# A helical minibinder against a Bacillota Fe-S protein

A loop phenylalanine is the landmark of this site on the Fe-S-cluster-containing dehydrogenase component from Bacillota, and both helices of a 65-residue minibinder lie against it. All structures and binding outcomes here are computed, not measured at the bench.

Target sequence: MPKVLKTQEMERCIGCYSCMQACAREVFKTFSLQYAAIRIKTRGGLQSKMTADICRACSNPPCSESCPFGALTPRRGGGVKFTPSKCNGCESCIQACPIGYIKLNPATGKIIMCLHCGICADYCPHEIIKLVEVKENA

Starting binder: SEEMKRMVREMYERMYEEMARMHDEFMREIKKLSGEERERLAREYAEEFMRMIMMHEMMMEYLAQ

Structure prediction before any mutation:
Amino acid sequence: MPKVLKTQEMERCIGCYSCMQACAREVFKTFSLQYAAIRIKTRGGLQSKMTADICRACSNPPCSESCPFGALTPRRGGGVKFTPSKCNGCESCIQACPIGYIKLNPATGKIIMCLHCGICADYCPHEIIKLVEVKENA
Amino acid sequence: SEEMKRMVREMYERMYEEMARMHDEFMREIKKLSGEERERLAREYAEEFMRMIMMHEMMMEYLAQ
Repeated sequence: MPKVLKTQEMERCIGCYSCMQACAREVFKTFSLQYAAIRIKTRGGLQSKMTADICRACSNPPCSESCPFGALTPRRGGGVKFTPSKCNGCESCIQACPIGYIKLNPATGKIIMCLHCGICADYCPHEIIKLVEVKENA
Repeated sequence: SEEMKRMVREMYERMYEEMARMHDEFMREIKKLSGEERERLAREYAEEFMRMIMMHEMMMEYLAQ
């Protein structure tokens, strides 16, 4: 069964940013937080109001349909697979995402996209981030 | 220069390895704590690494030129 990232009980987030560091560290071998595909934000400057920007794993992803270079292809169970070597930074997918999740990384000229690998969940001390199975008929 | 970029790349790699070690140590220590002690360690970790992350990003930008 395919799995996607979910967050829950964000009120328990302690604001350590370990998940973002794990994502950047695993995918790009860096601690630069601009590379993280999960982004933790505070709504009011208080850690008790943290939110997470994550890919919503669309069942029919508009970002994939908009990519003219095949860098984003549909993933079984939701979301997309991203092939960085095919991305040239044209930004069509950024405009196509209905929730504005996708960002361009100015250092690479390519987008930042979740791989659904789950490393960020392994590095959350409160288990707020999880890989969960998706039922294909839902 | 090429020599300067090589020196910065070596510093970048050493800093990455140190930050990775500290990140793994943080995860080991935070799991032993609860309540206010856990929140204090998480805050201290975030503050300590923010300066290191900024320096790490500066090295990346220099090397990308």

That residue is target Phe31. Binder helix 1 also meets target Ser18, Arg25 and Tyr123, while helix 2 reaches from target His126 to Thr30 and Ser32. Each variant carries substitutions in the binder and is compared with the baseline, the best design so far.

## 1. Y16F

The predicted outcome of Y16F is a gain in binding, and Phe16 enters the baseline. This helix 1 ring still lies against target Arg25, Lys29, Thr30 and Phe31, giving up the tyrosine's hydrogen bond to the Arg25 backbone. Perhaps that bond does not repay the cost of stripping water from the hydroxyl.

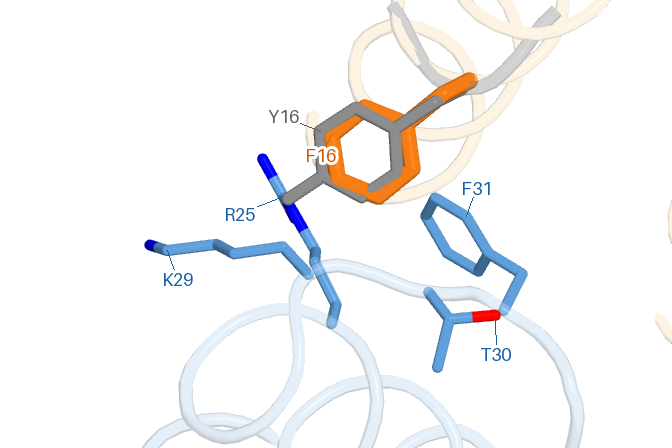
Y16F, with the old side chain in gray, the new one in orange, and target Arg25, Lys29, Thr30 and Phe31 in blue. The close-ups each come from a single predicted structure, whose polar contacts are dashed; the description keeps to bonds found in a majority of the models.

## 2. F16V

With F16V, the binder is predicted to grip the target less well, so Phe16 stays. Valine reaches only target Phe31, apparently too short to span the patch the ring covers. Binder contacts with target Tyr123, Pro125 and His126 also suffer.

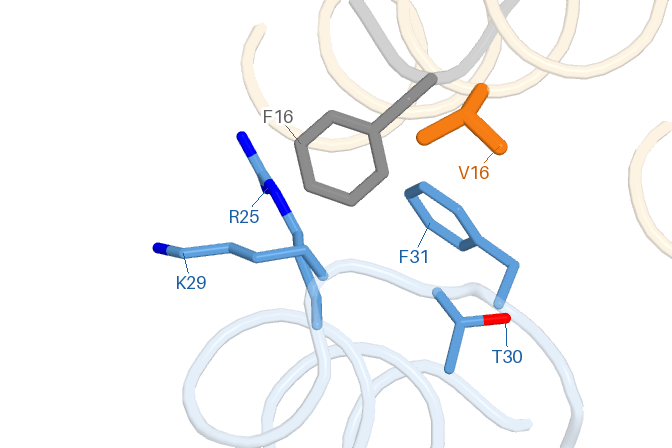
F16V beside target Arg25, Lys29, Thr30 and Phe31.

## 3. D24F

Modelling D24F gives severely impaired binding, and the baseline stands. On helix 1, Asp24 forms a salt bridge with target Arg25 and a hydrogen bond with target Tyr123. Phenylalanine can make neither, which may be why the variant cannot be placed reliably on the target.

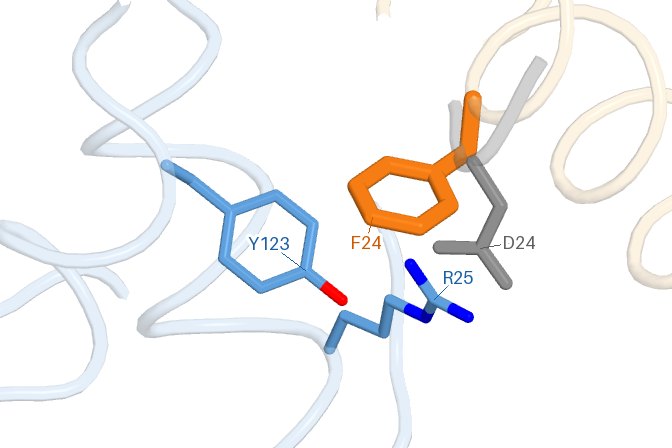
D24F laid onto the earlier design's pose, beside target Arg25 and Tyr123.

## 4. H56V and E57S

The computed result of H56V with E57S is a loss of binding, and neither is kept. On helix 2, His56 hydrogen-bonds to target Thr30 and the Phe31 backbone, and binder Glu57 to target Ser32. Neither shorter replacement holds a lasting contact, so either could be responsible.

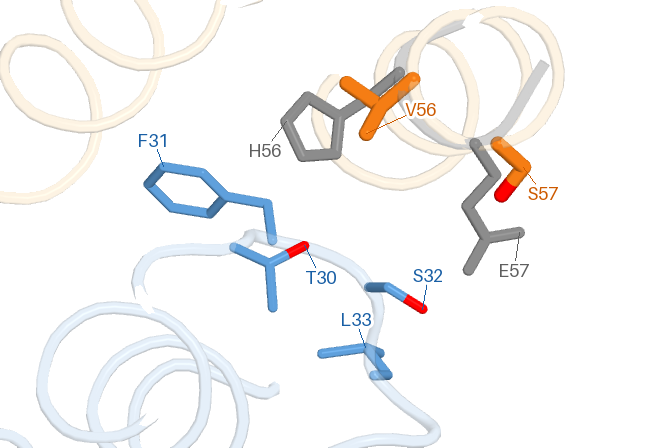
H56V and E57S beside target Thr30, Phe31, Ser32 and Leu33.

## 5. E57Y

With E57Y, the expected grip is weaker, so Glu57 remains. Tyrosine only grazes target Ser32 and Gln34. The glutamate's hydrogen bond to Ser32 goes, as does that from binder His56 to target Thr30, suggesting that a bulky ring fits this polar edge poorly.

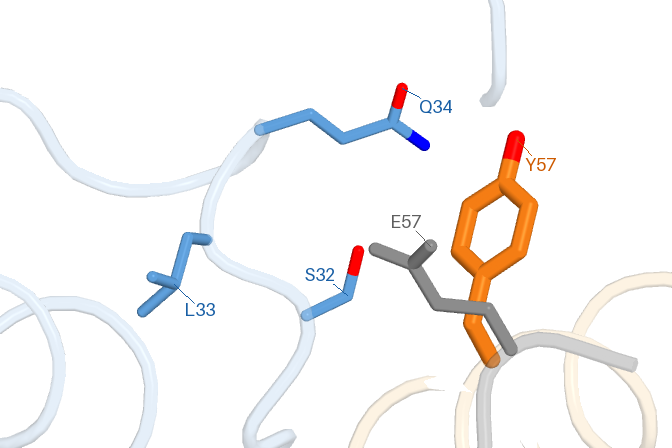
E57Y near target Ser32, Leu33 and Gln34.

## 6. F49M

For F49M the model reports improved binding, and Met49 is carried forward. Phe49, on helix 2, rests against target Gln21 and Phe31, whereas methionine just brushes them, and binder His23 now touches Phe31. A flexible chain may let its neighbours settle, though the contacts do not fully explain the gain.

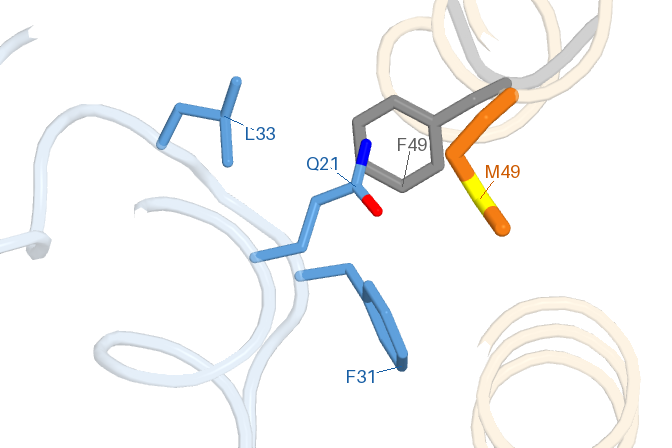
F49M beside target Gln21, Phe31 and Leu33.

## 7. F16L and E57H

The predicted effect of F16L with E57H is weaker binding, and both are dropped. Leu16 retains only target Phe31 from the ring's patch, and His57 finds no stable partner in place of target Ser32. Binder His56 also loses its hydrogen bonds. This echoes the earlier losses at both positions, without separating their shares.

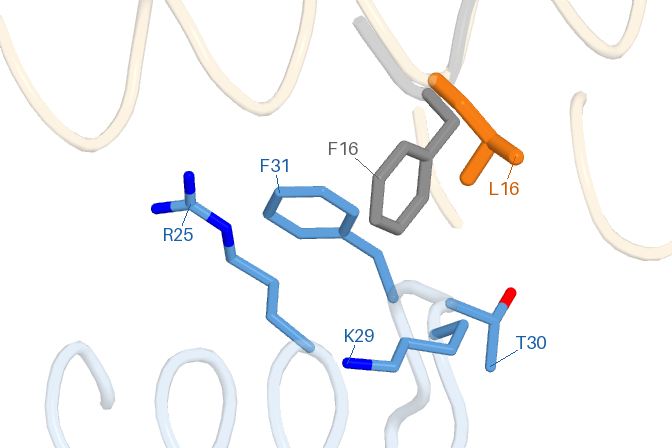
F16L against target Arg25, Lys29, Thr30 and Phe31.

## 8. M19F and M60N

With M19F and M60N, the modelled grip is far worse, and the baseline is unchanged. On helix 1, Phe19 meets target Phe31 as methionine does. On helix 2, Asn60 trades packing against target Ser32 and Tyr35 for a light touch on Thr30 and Ser32. Binder His56 and Glu57 lose their hydrogen bonds to that loop, a disturbance either substitution might cause.

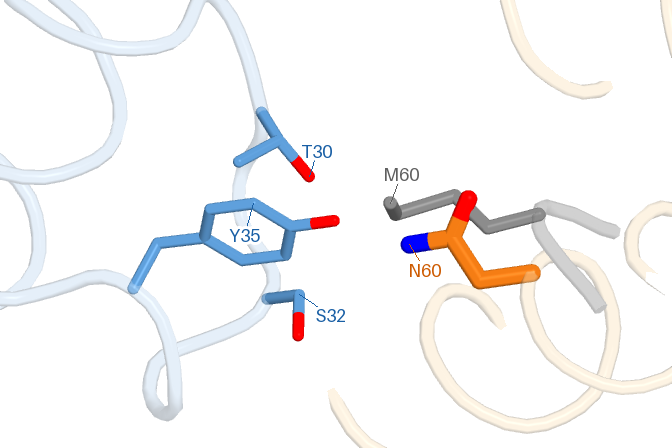
M60N near target Thr30, Ser32 and Tyr35.

## 9. I53V

Modelling I53V leaves binding essentially unaltered, and Ile53 stays. This helix 2 residue sits against target Phe31 and Leu33, which valine scarcely reaches. The packing of the extra carbon seems to add little.

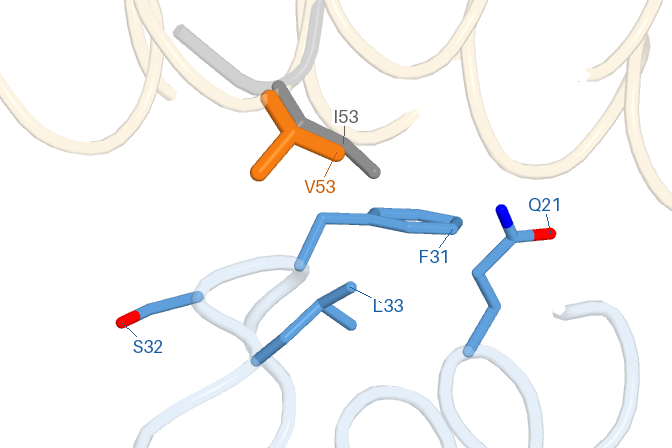
I53V beside target Gln21, Phe31, Ser32 and Leu33.

## 10. F26W and R38H

The computed outcome of F26W with R38H is a loss of binding, so neither is retained. Trp26, on helix 1, keeps target Cys16 and adds Ser18 and Pro125. His38, on helix 2, still touches target His126 but lacks the arginine's hydrogen bonds to it and to the Pro125 backbone. Binder His56 loses its bonds too, and the added packing may not cover these costs.

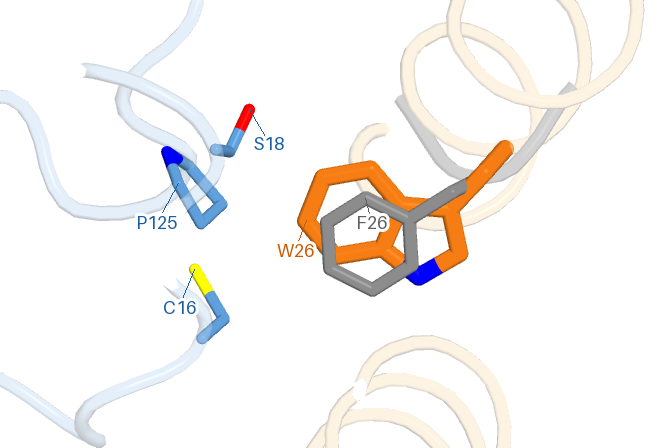
F26W against target Cys16, Ser18 and Pro125.

## 11. A20M

With A20M, the binder is predicted to hold about as well as before, and the baseline keeps Ala20. Methionine extends from helix 1 to target Arg25 while preserving contact with Phe31. There seems to be room here, but little reward for filling it.

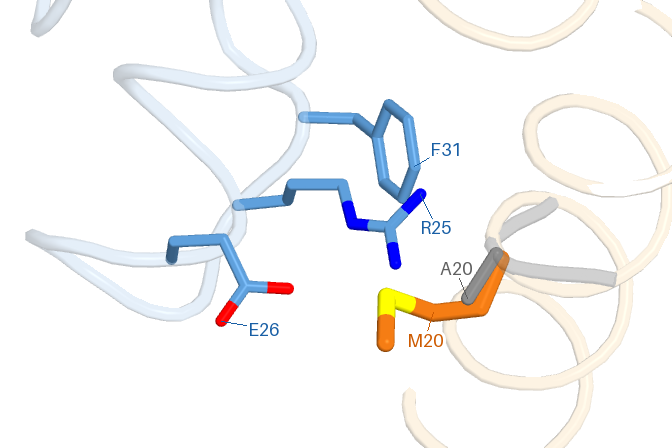
A20M near target Arg25, Glu26 and Phe31.

## 12. H23Y and F26V

For H23Y with F26V, the model returns greatly impaired binding, and both are discarded. His23, on helix 1, hydrogen-bonds to target Ser18 and Arg25 amid Gln21, Ala22, Phe31 and Tyr123, while binder Phe26 covers target Cys16. The variant has no dependable bound arrangement. Tyrosine may overfill the histidine's niche, or valine may leave Cys16 uncovered.

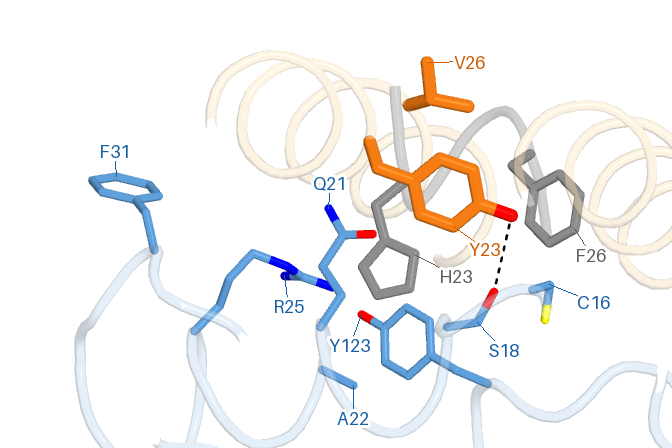
H23Y and F26V with target Cys16, Ser18, Arg25, Tyr123 and their neighbours.

## 13. H23V and E57H

The expected result of H23V with E57H is a large loss of binding, and neither is kept. Again the binder's placement is uncertain. Valine cannot reproduce the hydrogen bonds to target Ser18 and Arg25. Both variants lacking His23 fare badly, which implicates it, although each carries another substitution.

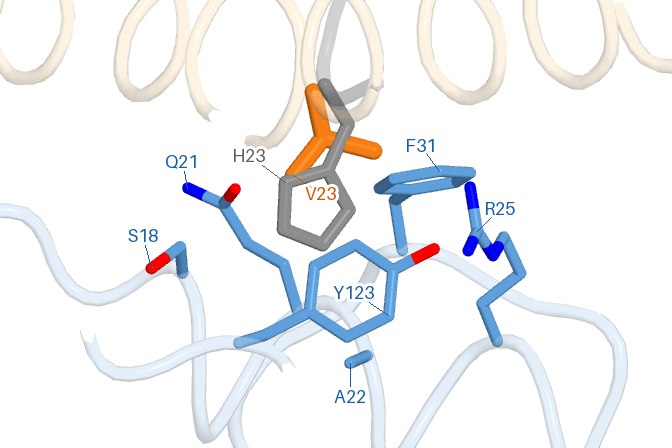
H23V among target Ser18, Gln21, Ala22, Arg25, Phe31 and Tyr123.

## 14. F16N and I53L

With F16N and I53L, the computed grip is much weaker, so the baseline holds. Asn16 hydrogen-bonds to target Thr30 and the Phe31 backbone but abandons Arg25 and Lys29. Binder Leu53 preserves contact with target Phe31 and Leu33, making the missing ring the likelier, though unproven, cause.

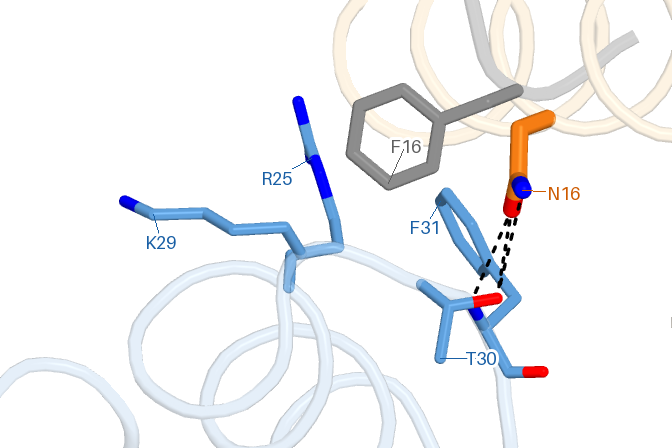
F16N beside target Arg25, Lys29, Thr30 and Phe31.

## 15. M19W

Modelling M19W yields sharply impaired binding, and Met19 stays. Tryptophan still touches target Phe31, but binder Ala20 and His23 no longer do, and new contacts with target Tyr17, Gln21 and Arg25 fail to compensate. The bulky indole probably crowds its neighbours away from the ring.

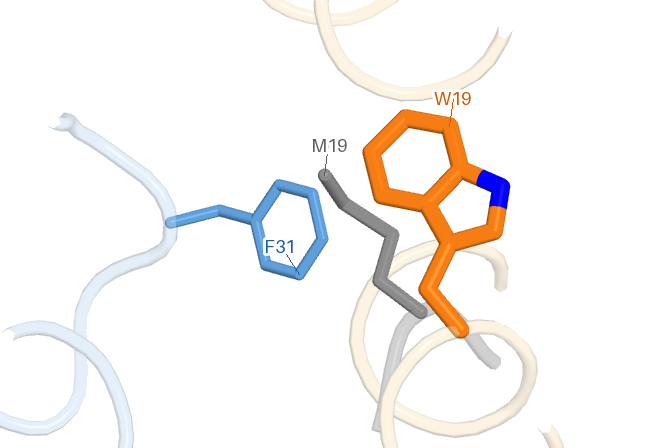
M19W against target Phe31.

## 16. D24F

The predicted outcome of D24F, now on the baseline containing Met49, is a loss of binding, and Asp24 is retained. Phe24 makes no persistent contact to replace the bonds to target Arg25 and Tyr123. The penalty is less severe than before but points to the same need for a carboxylate.

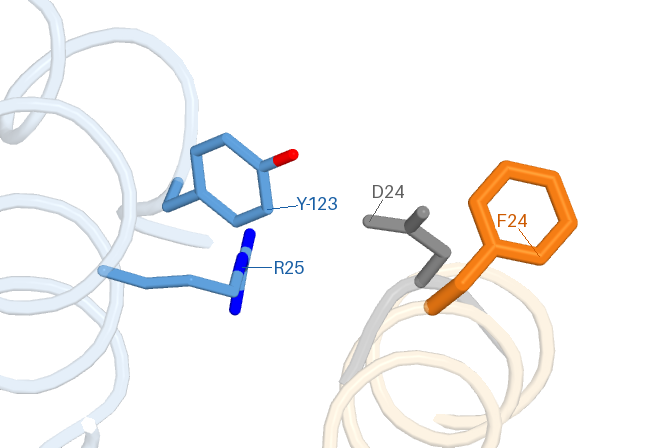
D24F near target Arg25 and Tyr123.

## 17. I30V and M60E

With I30V and M60E, the binder is predicted to grip better, and both join the baseline. Val30, on helix 1, keeps the isoleucine's contact with target Pro125. Binder Glu60 exchanges packing against target Ser32 and Tyr35 for a hydrogen bond to Thr30, which loses its bond to binder Tyr12. The carboxylate may be the better partner, but the gain belongs to the pair.

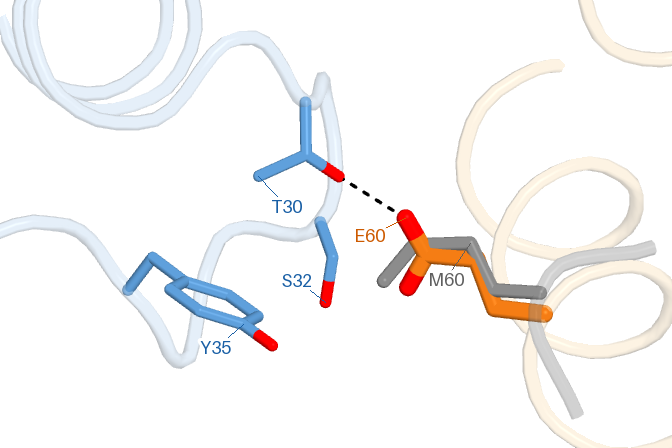
M60E beside target Thr30, Ser32 and Tyr35.

## 18. E60L

For E60L the model gives impaired binding, so Glu60 stays. Leucine merely skims target Thr30 and Ser32 and cannot hydrogen-bond through its side chain. Binder Tyr12 regains its bond to Thr30 without making up the loss, which supports a useful role for the glutamate.

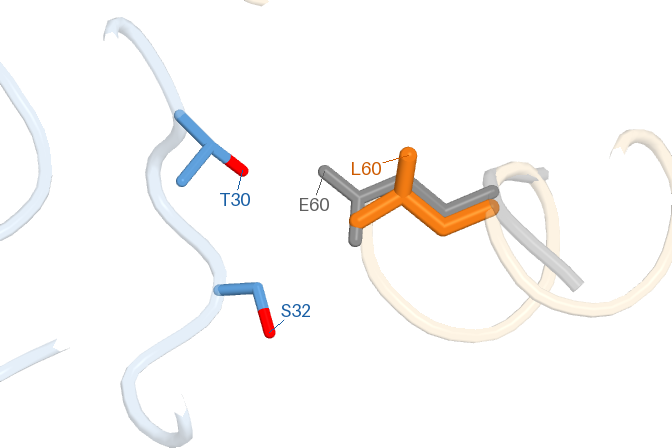
E60L near target Thr30 and Ser32.

## What this target wants from a binder

The best design is variant 17, which carries Y16F, I30V, F49M and M60E. It has a confidently modelled interface and is predicted to bind far better than the start.

Final binder: SEEMKRMVREMYERMFEEMARMHDEFMREVKKLSGEERERLAREYAEEMMRMIMMHEMMEEYLAQ

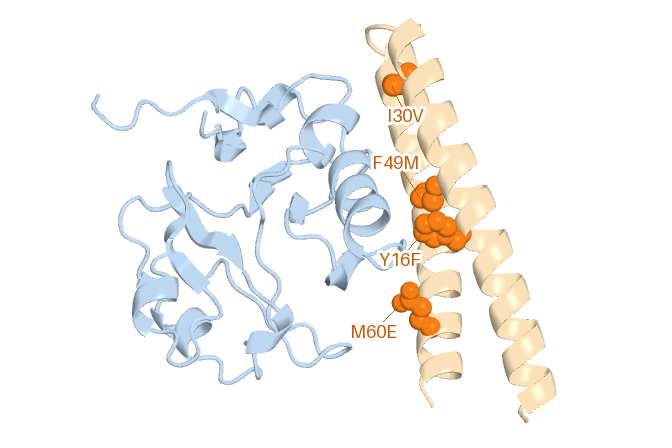
The final complex, with the target in pale blue, the binder in pale orange, and the side chains from Y16F, I30V, F49M and M60E as orange spheres.

On binder helix 1, the predictions favor a phenyl ring at position 16 spanning target Arg25 and the Phe31 loop, and an aspartate at 24 pairing with target Arg25 and Tyr123. They also favor keeping the hydrogen-bonding His23, though its support, like that for binder Phe26 and Arg38, comes only from paired substitutions. On helix 2, they favor flexible methionine at 49 and polar side chains that reach the target loop from Thr30 to Ser32, as binder His56, Glu57 and Glu60 do.

Binder positions 20 and 53 appear tolerant of methionine and valine, respectively. The predictions argue against smaller side chains at 16, bulky aromatics at 19, 24 or 57, and trading the binder's hydrogen bonds to that loop for hydrophobic side chains.